# Fitting a nanobody to archaeal TusB

The surface this nanobody covers on TusB, an archaeal sulfurtransferase complex subunit, is a largely hydrophobic helix face beside an exposed strand edge. In the starting design, CDR2 and framework residues lie against the helix while CDR3 pairs with the strand. All structures and binding changes here are a computational model's predictions, not observations.

Target sequence: MKTILFLNKLDPQAISLAEALREKGEEVDAVLIQDAVYLALRGGRYSADVERAVENGVRFYLLENDVEKRGIRHKLTADPELVDYDALVELLLREDRRVLNL

Starting nanobody: QVQLVETGGGLVQAGGSLRLSCAASGSSFSILVVGWFRQAPGKEREFVATILEVIGKTYYADSVKGRFTISRDNGKNMVYLQMHSLKPEDTAIYYCAALIQDLGQSIEAHLYWGQGTQVTVSS

Co-folded model of the target and the binder:
């Protein structure tokens, strides 16, 4: 099963869900937009959780525009993939996966 | 369950205009992404235009930029594709597609497709 976790707010419980899905053997992509990009802030409250989730196989994608607008491009932990709007649409409209809107 | 129904297709002369409509029907739902795709005979389905509702942004394939406009009404139940300066190569079946969440029951969003509407542009 391929699952996208689509998150637009700063909610660390999404990280716990991502890891639980990985434990069940799912492929998990976490797509963060708006304030959710702060989850990946280096040295932030949740950076250790994000780092652990990456070690467990969760892939993180952050909307580049939201990262740039917040001035945190060079302050991200775990080297997430930055995506533009075209890549975001492609991720969300793929037929071979389900999307969970958090 | 949500249904998407396209209308507004037809036969039009090159240089003409058409407006396609996509009606989303069903109980309590939220549209996260909605767009138009098209498929010409013998070709793969291709992207035309989309609205990313969460961020309020629209995107267009290069082949239609400046000629087509995607929009929706105030009620969020209707999505439109306004097509101007139509060319024979715009001839295709046009599909509405949307990523939709049922607000009452689940965090899951599902991809839905309409049945398609034929657009034929004659020279």

Residues are numbered sequentially along each chain, not by an antibody scheme. Mutations are always in the nanobody, and each mutant is compared with the parent sequence, meaning the best design so far.

## 1. K57E+L111F

Q: Nanobody K57 grazes target Y85, and L111 rests on target L93 and E95. What do a charge reversal and an aromatic ring do?

A: Predicted binding is weaker. E57 packs on target Y85 and adds a backbone hydrogen bond to it, while F111 keeps leucine's partners. These contacts do not explain the decline.

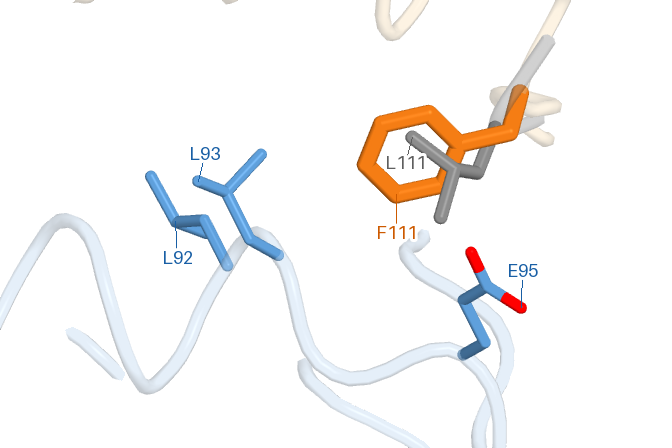
L111F near target L92, L93 and E95, with the old side chain gray, the new one orange and target residues blue. Only one of the repeated predictions is pictured each time, with dashes for its possible hydrogen bonds; some don't hold up in repeat predictions, and the text doesn't count them.

## 2. Q101R

Q: In CDR3, Q101 hydrogen-bonds to target N101. How does arginine compare?

A: Predicted affinity is about the same, so the parent sequence stays. R101 keeps that bond and also reaches the residue's backbone, but nanobody E108 loses its salt bridge to target R98. Gain and loss may cancel.

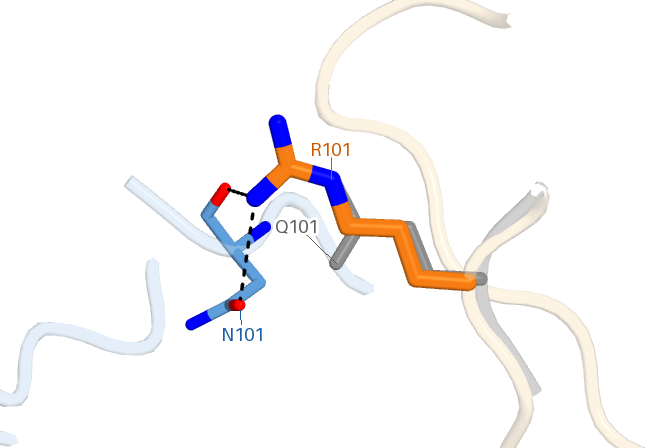
Q101R beside target N101.

## 3. I55L+I107P

Q: Nanobody I55 only brushes target I33, Q34, L63 and Y85. I107 lies on target L100 and pairs with the backbone of target N101. What happens with leucine and proline?

A: The modelled interface improves, and both mutations enter the parent sequence. L55 settles against the residues isoleucine brushed, perhaps because it branches farther from the backbone. P107 keeps the backbone bond and packs on target L102, though nanobody E108 loses its salt bridge. Either mutation could account for the gain.

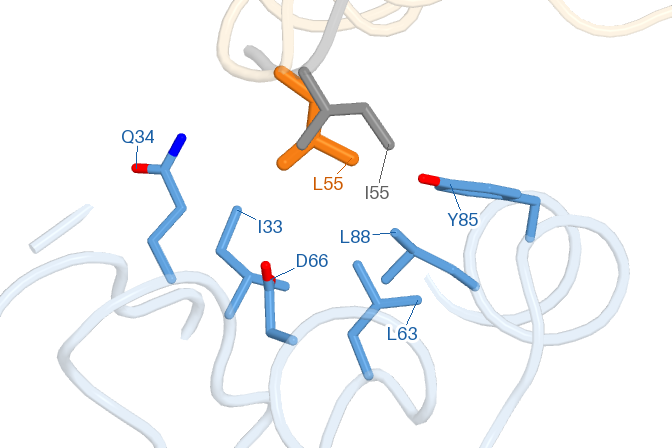
I55L among target I33, Q34, L63 and Y85.

## 4. V33P+V54A

Q: Nanobody V33 touches target L92 and L93. V54 packs on target F6, N8 and I33, with a backbone hydrogen bond to Q34. How do proline and alanine fare?

A: This mutant is predicted to bind far worse. P33 keeps valine's partners, but A54 retains only the backbone bond. Lost hydrophobic packing is a plausible cause, although proline may also strain CDR1.

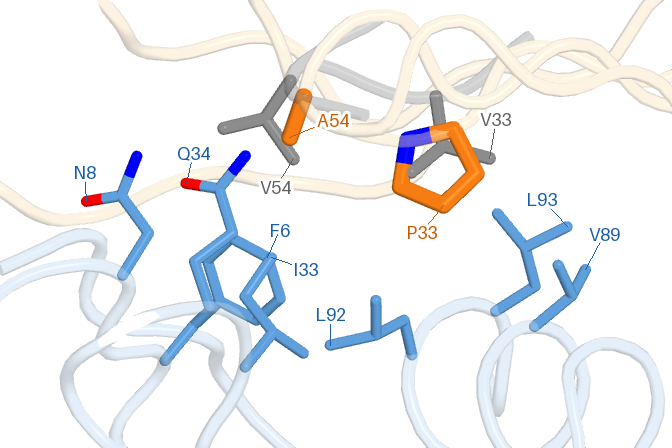
V54A and V33P with target F6, N8, I33, Q34, L92 and L93.

## 5. L32T+L55Y

Q: Nanobody L32 leans on target N101, and L55 on target I33, Q34, L63 and Y85. What comes of giving each a hydroxyl group?

A: The modelled interface deteriorates sharply. T32 hydrogen-bonds to target N101 and Y55 to target D66, yet nanobody L52 loses target V89 and V54 loses target F6. Tyrosine's bulk may displace CDR2, though threonine could share the blame.

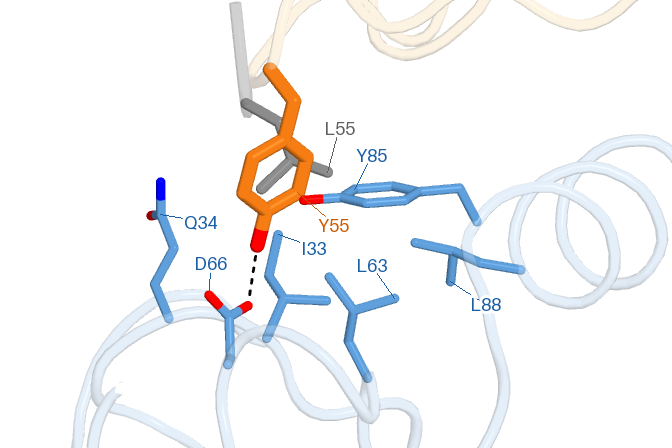
L55Y with target I33, Q34, L63, D66 and Y85.

## 6. K57F+L111M

Q: Nanobody K57 lightly touches target Y85, while L111 meets target L93 and E95. What if they become phenylalanine and methionine?

A: The pair is expected to reduce affinity. F57 packs on target Y85, and M111 holds L93 but lets go of E95. Either the large ring or the flexible methionine might fit poorly.

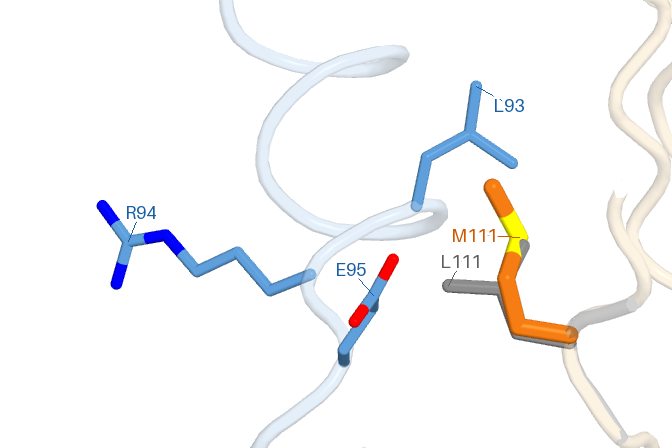
L111M beside target L93, R94 and E95.

## 7. L52G+L55N

Q: In CDR2, L52 sits on target V89, and L55 on target I33, Q34, L63 and Y85. What follows from glycine and asparagine here?

A: Predicted binding is much weaker, and the model cannot place the nanobody reliably. Removing one leucine side chain and making the other polar probably strips CDR2 of much of its hydrophobic grip.

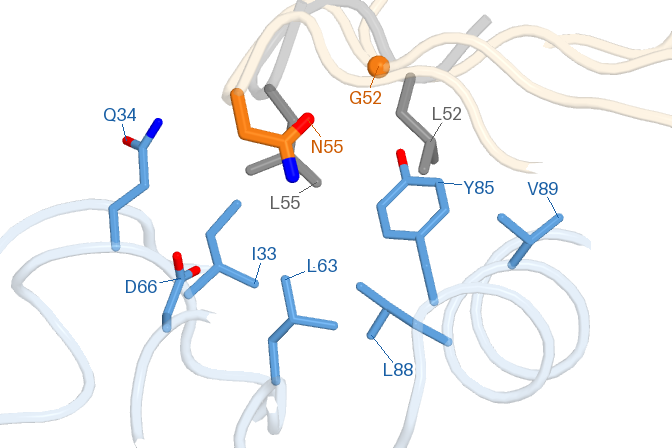
L55N and L52G with target I33, Q34, L63, Y85 and V89.

## 8. P107Y

Q: Nanobody P107 touches target L102 and bonds to the backbone of target N101. Does tyrosine make a difference?

A: The modelled interface is about as good as before, and proline stays. Y107 gives up target L102 but keeps the backbone bond, while nanobody E108 regains its salt bridge to target R98. Backbone pairing may matter more here than side-chain identity.

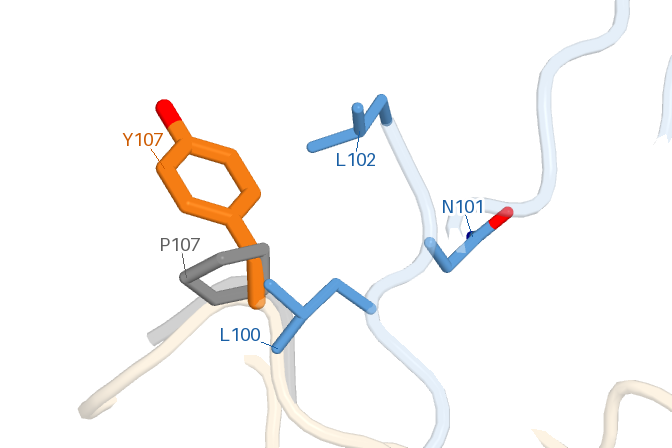
P107Y along target L100, N101 and L102.

## 9. V33F+L111G

Q: Nanobody V33 contacts target L92 and L93, and L111 contacts target L93 and E95. What if the first grows and the second loses its side chain?

A: Expected affinity hardly moves, and neither mutation is kept. F33 extends to target V89, and framework F37 and F47 gain contacts along the helix. G111 scarcely reaches target L93, and nanobody R45 loses its salt bridge to target E95. The added packing may offset these losses.

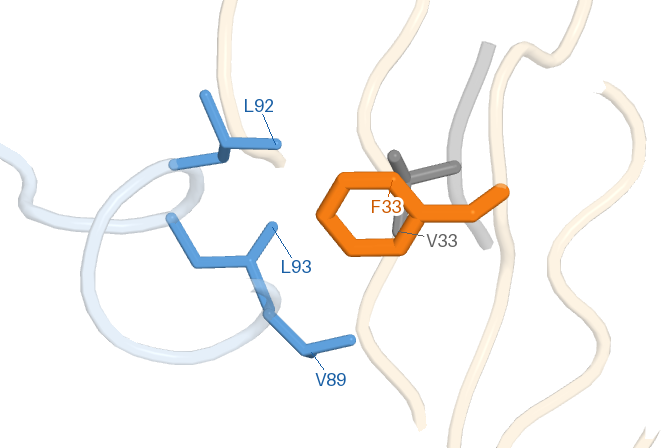
V33F against target V89, L92 and L93.

## 10. L32D+L99S

Q: Nanobody L32 packs on target N101, and nanobody L99 on target V99. How does the mutant do with aspartate and serine?

A: It is predicted to bind much worse, with no dependable docked arrangement. Both replacements are short and polar, so they likely cover the target's strand poorly, and burying aspartate's charge would be costly.

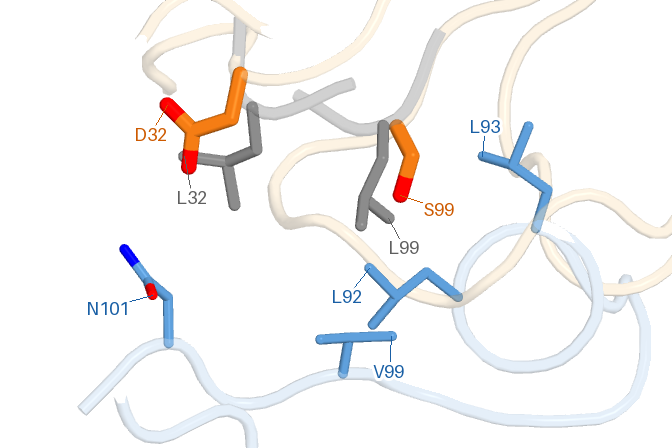
L99S and L32D, laid onto the earlier design's pose, near target L92, L93, V99 and N101.

## 11. K57N+L111M

Q: With nanobody K57 skimming target Y85 and L111 on target L93 and E95, what do asparagine and methionine bring?

A: The modelled interface deteriorates. N57 packs on target Y85, but M111 again loses target E95, and nanobody L52, V54 and L55 each shed a hydrophobic contact. L111M is a suspect, being shared with mutant 6, but it is never tested alone.

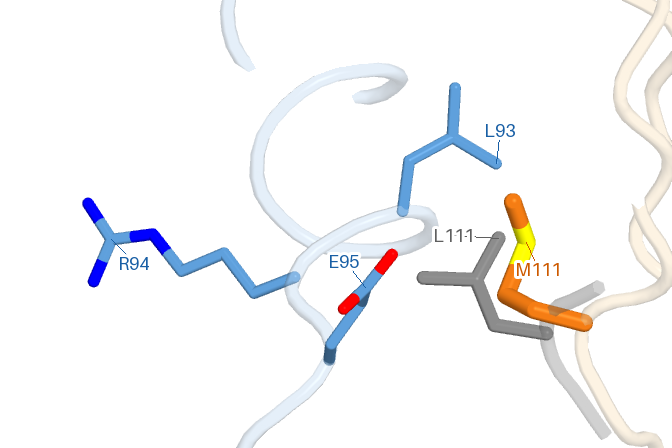
L111M near target L93, R94 and E95.

## 12. L99T+L111D

Q: In CDR3, L99 rests on target V99, and L111 on target L93 and E95. What is the effect of threonine and aspartate?

A: These mutations are expected to reduce affinity greatly, and no trustworthy pose emerges. Aspartate would put a negative charge near target E95, while threonine offers target V99 less nonpolar surface. Either could be responsible.

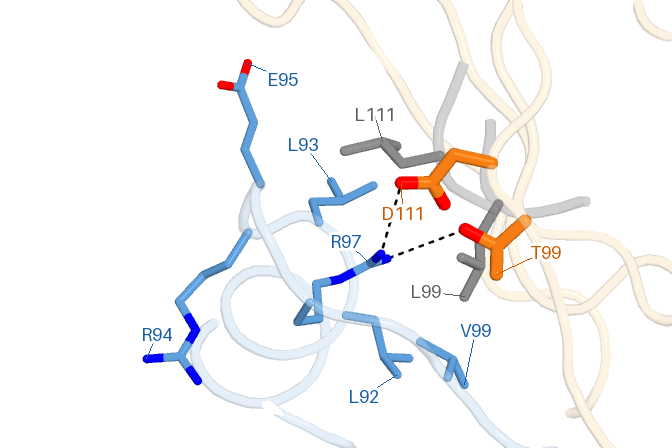
L99T and L111D with target L92, L93, E95 and V99.

## 13. V54L+P107G

Q: Nanobody V54 fits against target F6, N8 and I33, and P107 against target L102. How do a longer side chain and a glycine compare?

A: Predicted binding is far weaker. L54 keeps valine's contacts, while G107 keeps its backbone bond but loses target L102. Nanobody Q101 also loses its hydrogen bond to target N101. Leucine may crowd its site, or glycine may loosen CDR3.

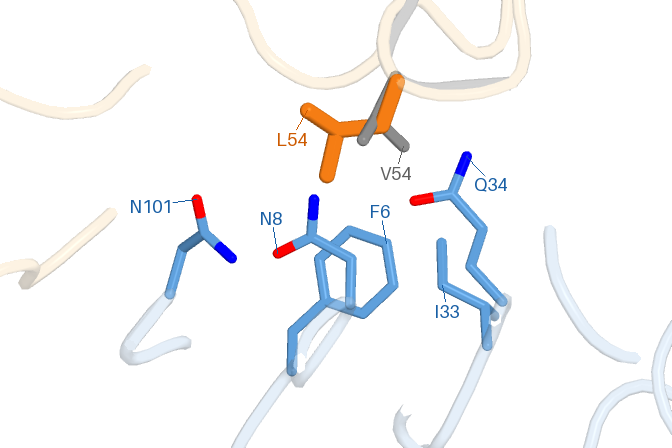
V54L among target F6, N8, I33 and Q34.

## 14. P107S+A109M

Q: Nanobody P107 and A109 pair with the backbone of target N101 and V99, and P107 also touches target L102. What about serine and methionine?

A: This mutant is predicted to bind worse. Both backbone bonds survive, S107 shifts to target L100, and M109 packs on target V99 and N101. However, nanobody L32, L52 and L55 lose earlier partners, hinting that methionine's bulk or serine's flexibility shifts the fit.

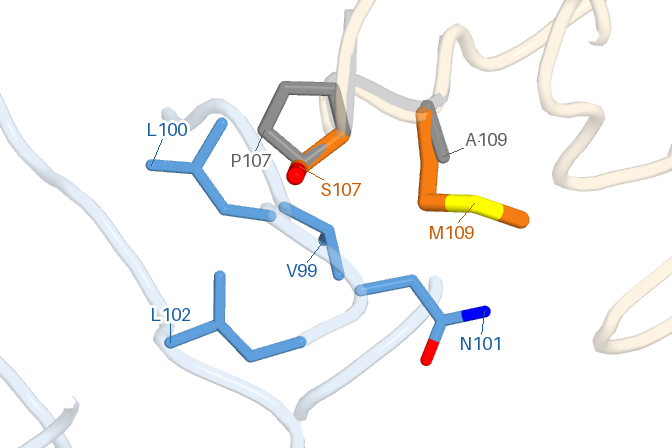
P107S and A109M along target V99, L100, N101 and L102.

## 15. L99I

Q: Nanobody L99 packs on target V99. Does swapping it for its isomer matter?

A: The modelled interface deteriorates severely. I99 still touches target V99 and adds target L93, so the contacts do not explain the result. Branching next to the backbone may suit this part of CDR3 poorly, making shape as important as hydrophobicity.

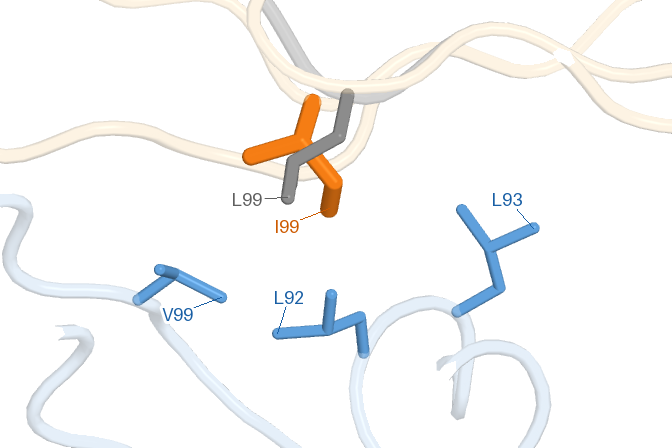
L99I beside target L92, L93 and V99.

## 16. K57V

Q: Nanobody K57 makes only glancing contact with target Y85. What does valine alone do?

A: It is expected to enhance affinity, and it joins the parent sequence. V57 packs on target Y85, and nanobody L52 gains target L88, although P107 loses target L102. A compact nonpolar group probably suits the tyrosine ring. Glutamate, phenylalanine and asparagine also reached that ring, but their effects are entangled with mutations at nanobody position 111.

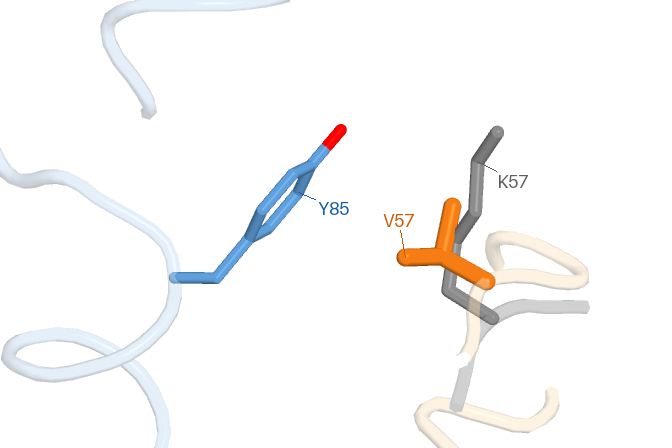
K57V next to target Y85.

## 17. L52I+S106G

Q: Nanobody L52 now touches target Y85, L88 and V89, while S106 has no lasting target contact. How do isoleucine and glycine fare?

A: Predicted binding is stronger, and both mutations are carried forward. I52 keeps target Y85 and V89 but drops L88, and G106 stays out of steady contact. The contacts leave the gain unexplained; isoleucine might steady CDR2, or glycine might ease a bend in CDR3.

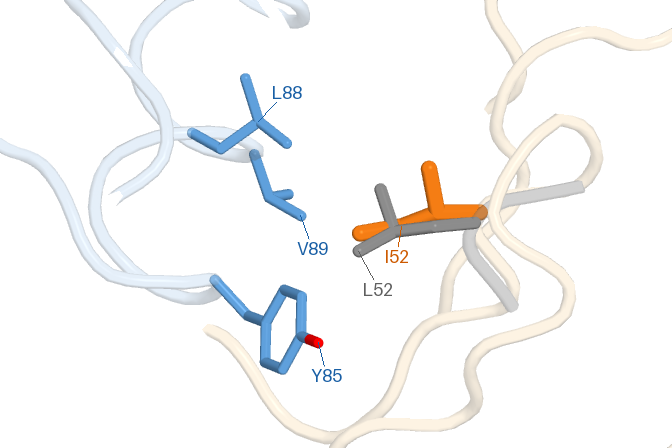
L52I with target Y85, L88 and V89.

## 18. S30K+G104D

Q: Neither S30 in CDR1 nor G104 in CDR3 touches the target consistently. What does adding charges do?

A: Predicted affinity is essentially unchanged, so the parent sequence stands. K30 just grazes target N101, and D104 finds no stable partner. Both charges probably remain mostly in solvent.

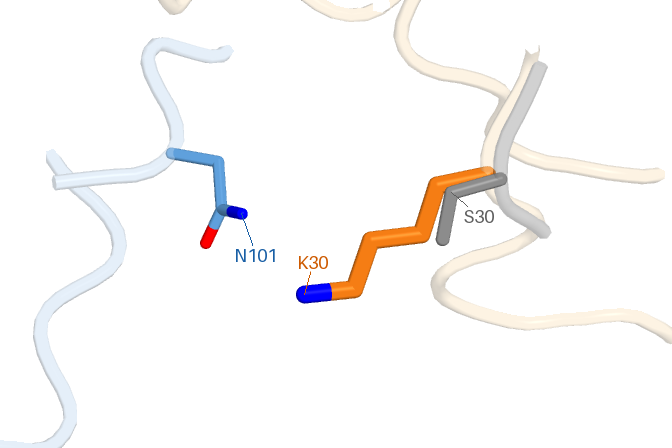
S30K near target N101.

## The resulting design

The best design is mutant 17, carrying L52I+I55L+K57V+S106G+I107P. It is predicted to bind far better than the starting nanobody, with moderate confidence in the modelled interface.

Final nanobody: QVQLVETGGGLVQAGGSLRLSCAASGSSFSILVVGWFRQAPGKEREFVATIIEVLGVTYYADSVKGRFTISRDNGKNMVYLQMHSLKPEDTAIYYCAALIQDLGQGPEAHLYWGQGTQVTVSS

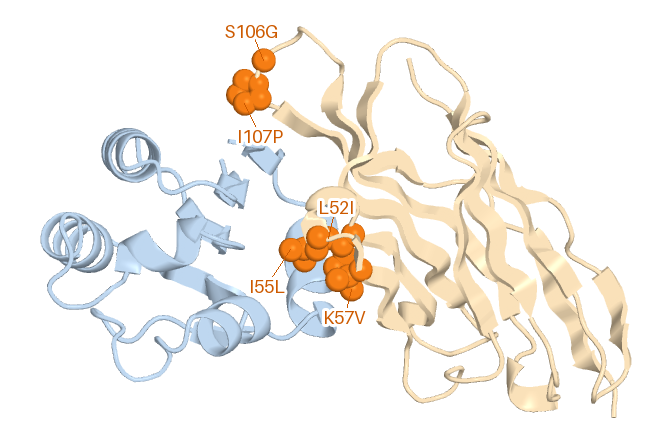
The final complex, with the target pale blue, the nanobody pale orange and side chains that differ from the start as orange spheres.

## What this target wants from a binder

The predictions favor closely fitted aliphatic side chains in CDR2: I52 on target Y85 and V89, V54 on target F6 and N8, L55 among target I33, Q34, L63 and Y85, and V57 on target Y85. Of these, only V57 has a benefit shown in isolation.

In CDR3, they favor leucine at position 99 against target V99, with positions 107 and 109 pairing with the backbone of target N101 and V99. Nanobody position 107 accepts proline or tyrosine, and 101 accepts glutamine or arginine. Nanobody V33, F37 and L111 cover target L93, while R45 and W113 supply polar partners for target E95.

The predictions discourage even isoleucine at nanobody position 99. They also disfavor mutants that put polar residues at nanobody positions 32, 55 or 99, resize V54, or place aspartate near target E95, though those mutations all come in pairs. Extra hydrogen bonds or contacts do not by themselves ensure stronger predicted binding; preserving the hydrophobic fit appears to matter more.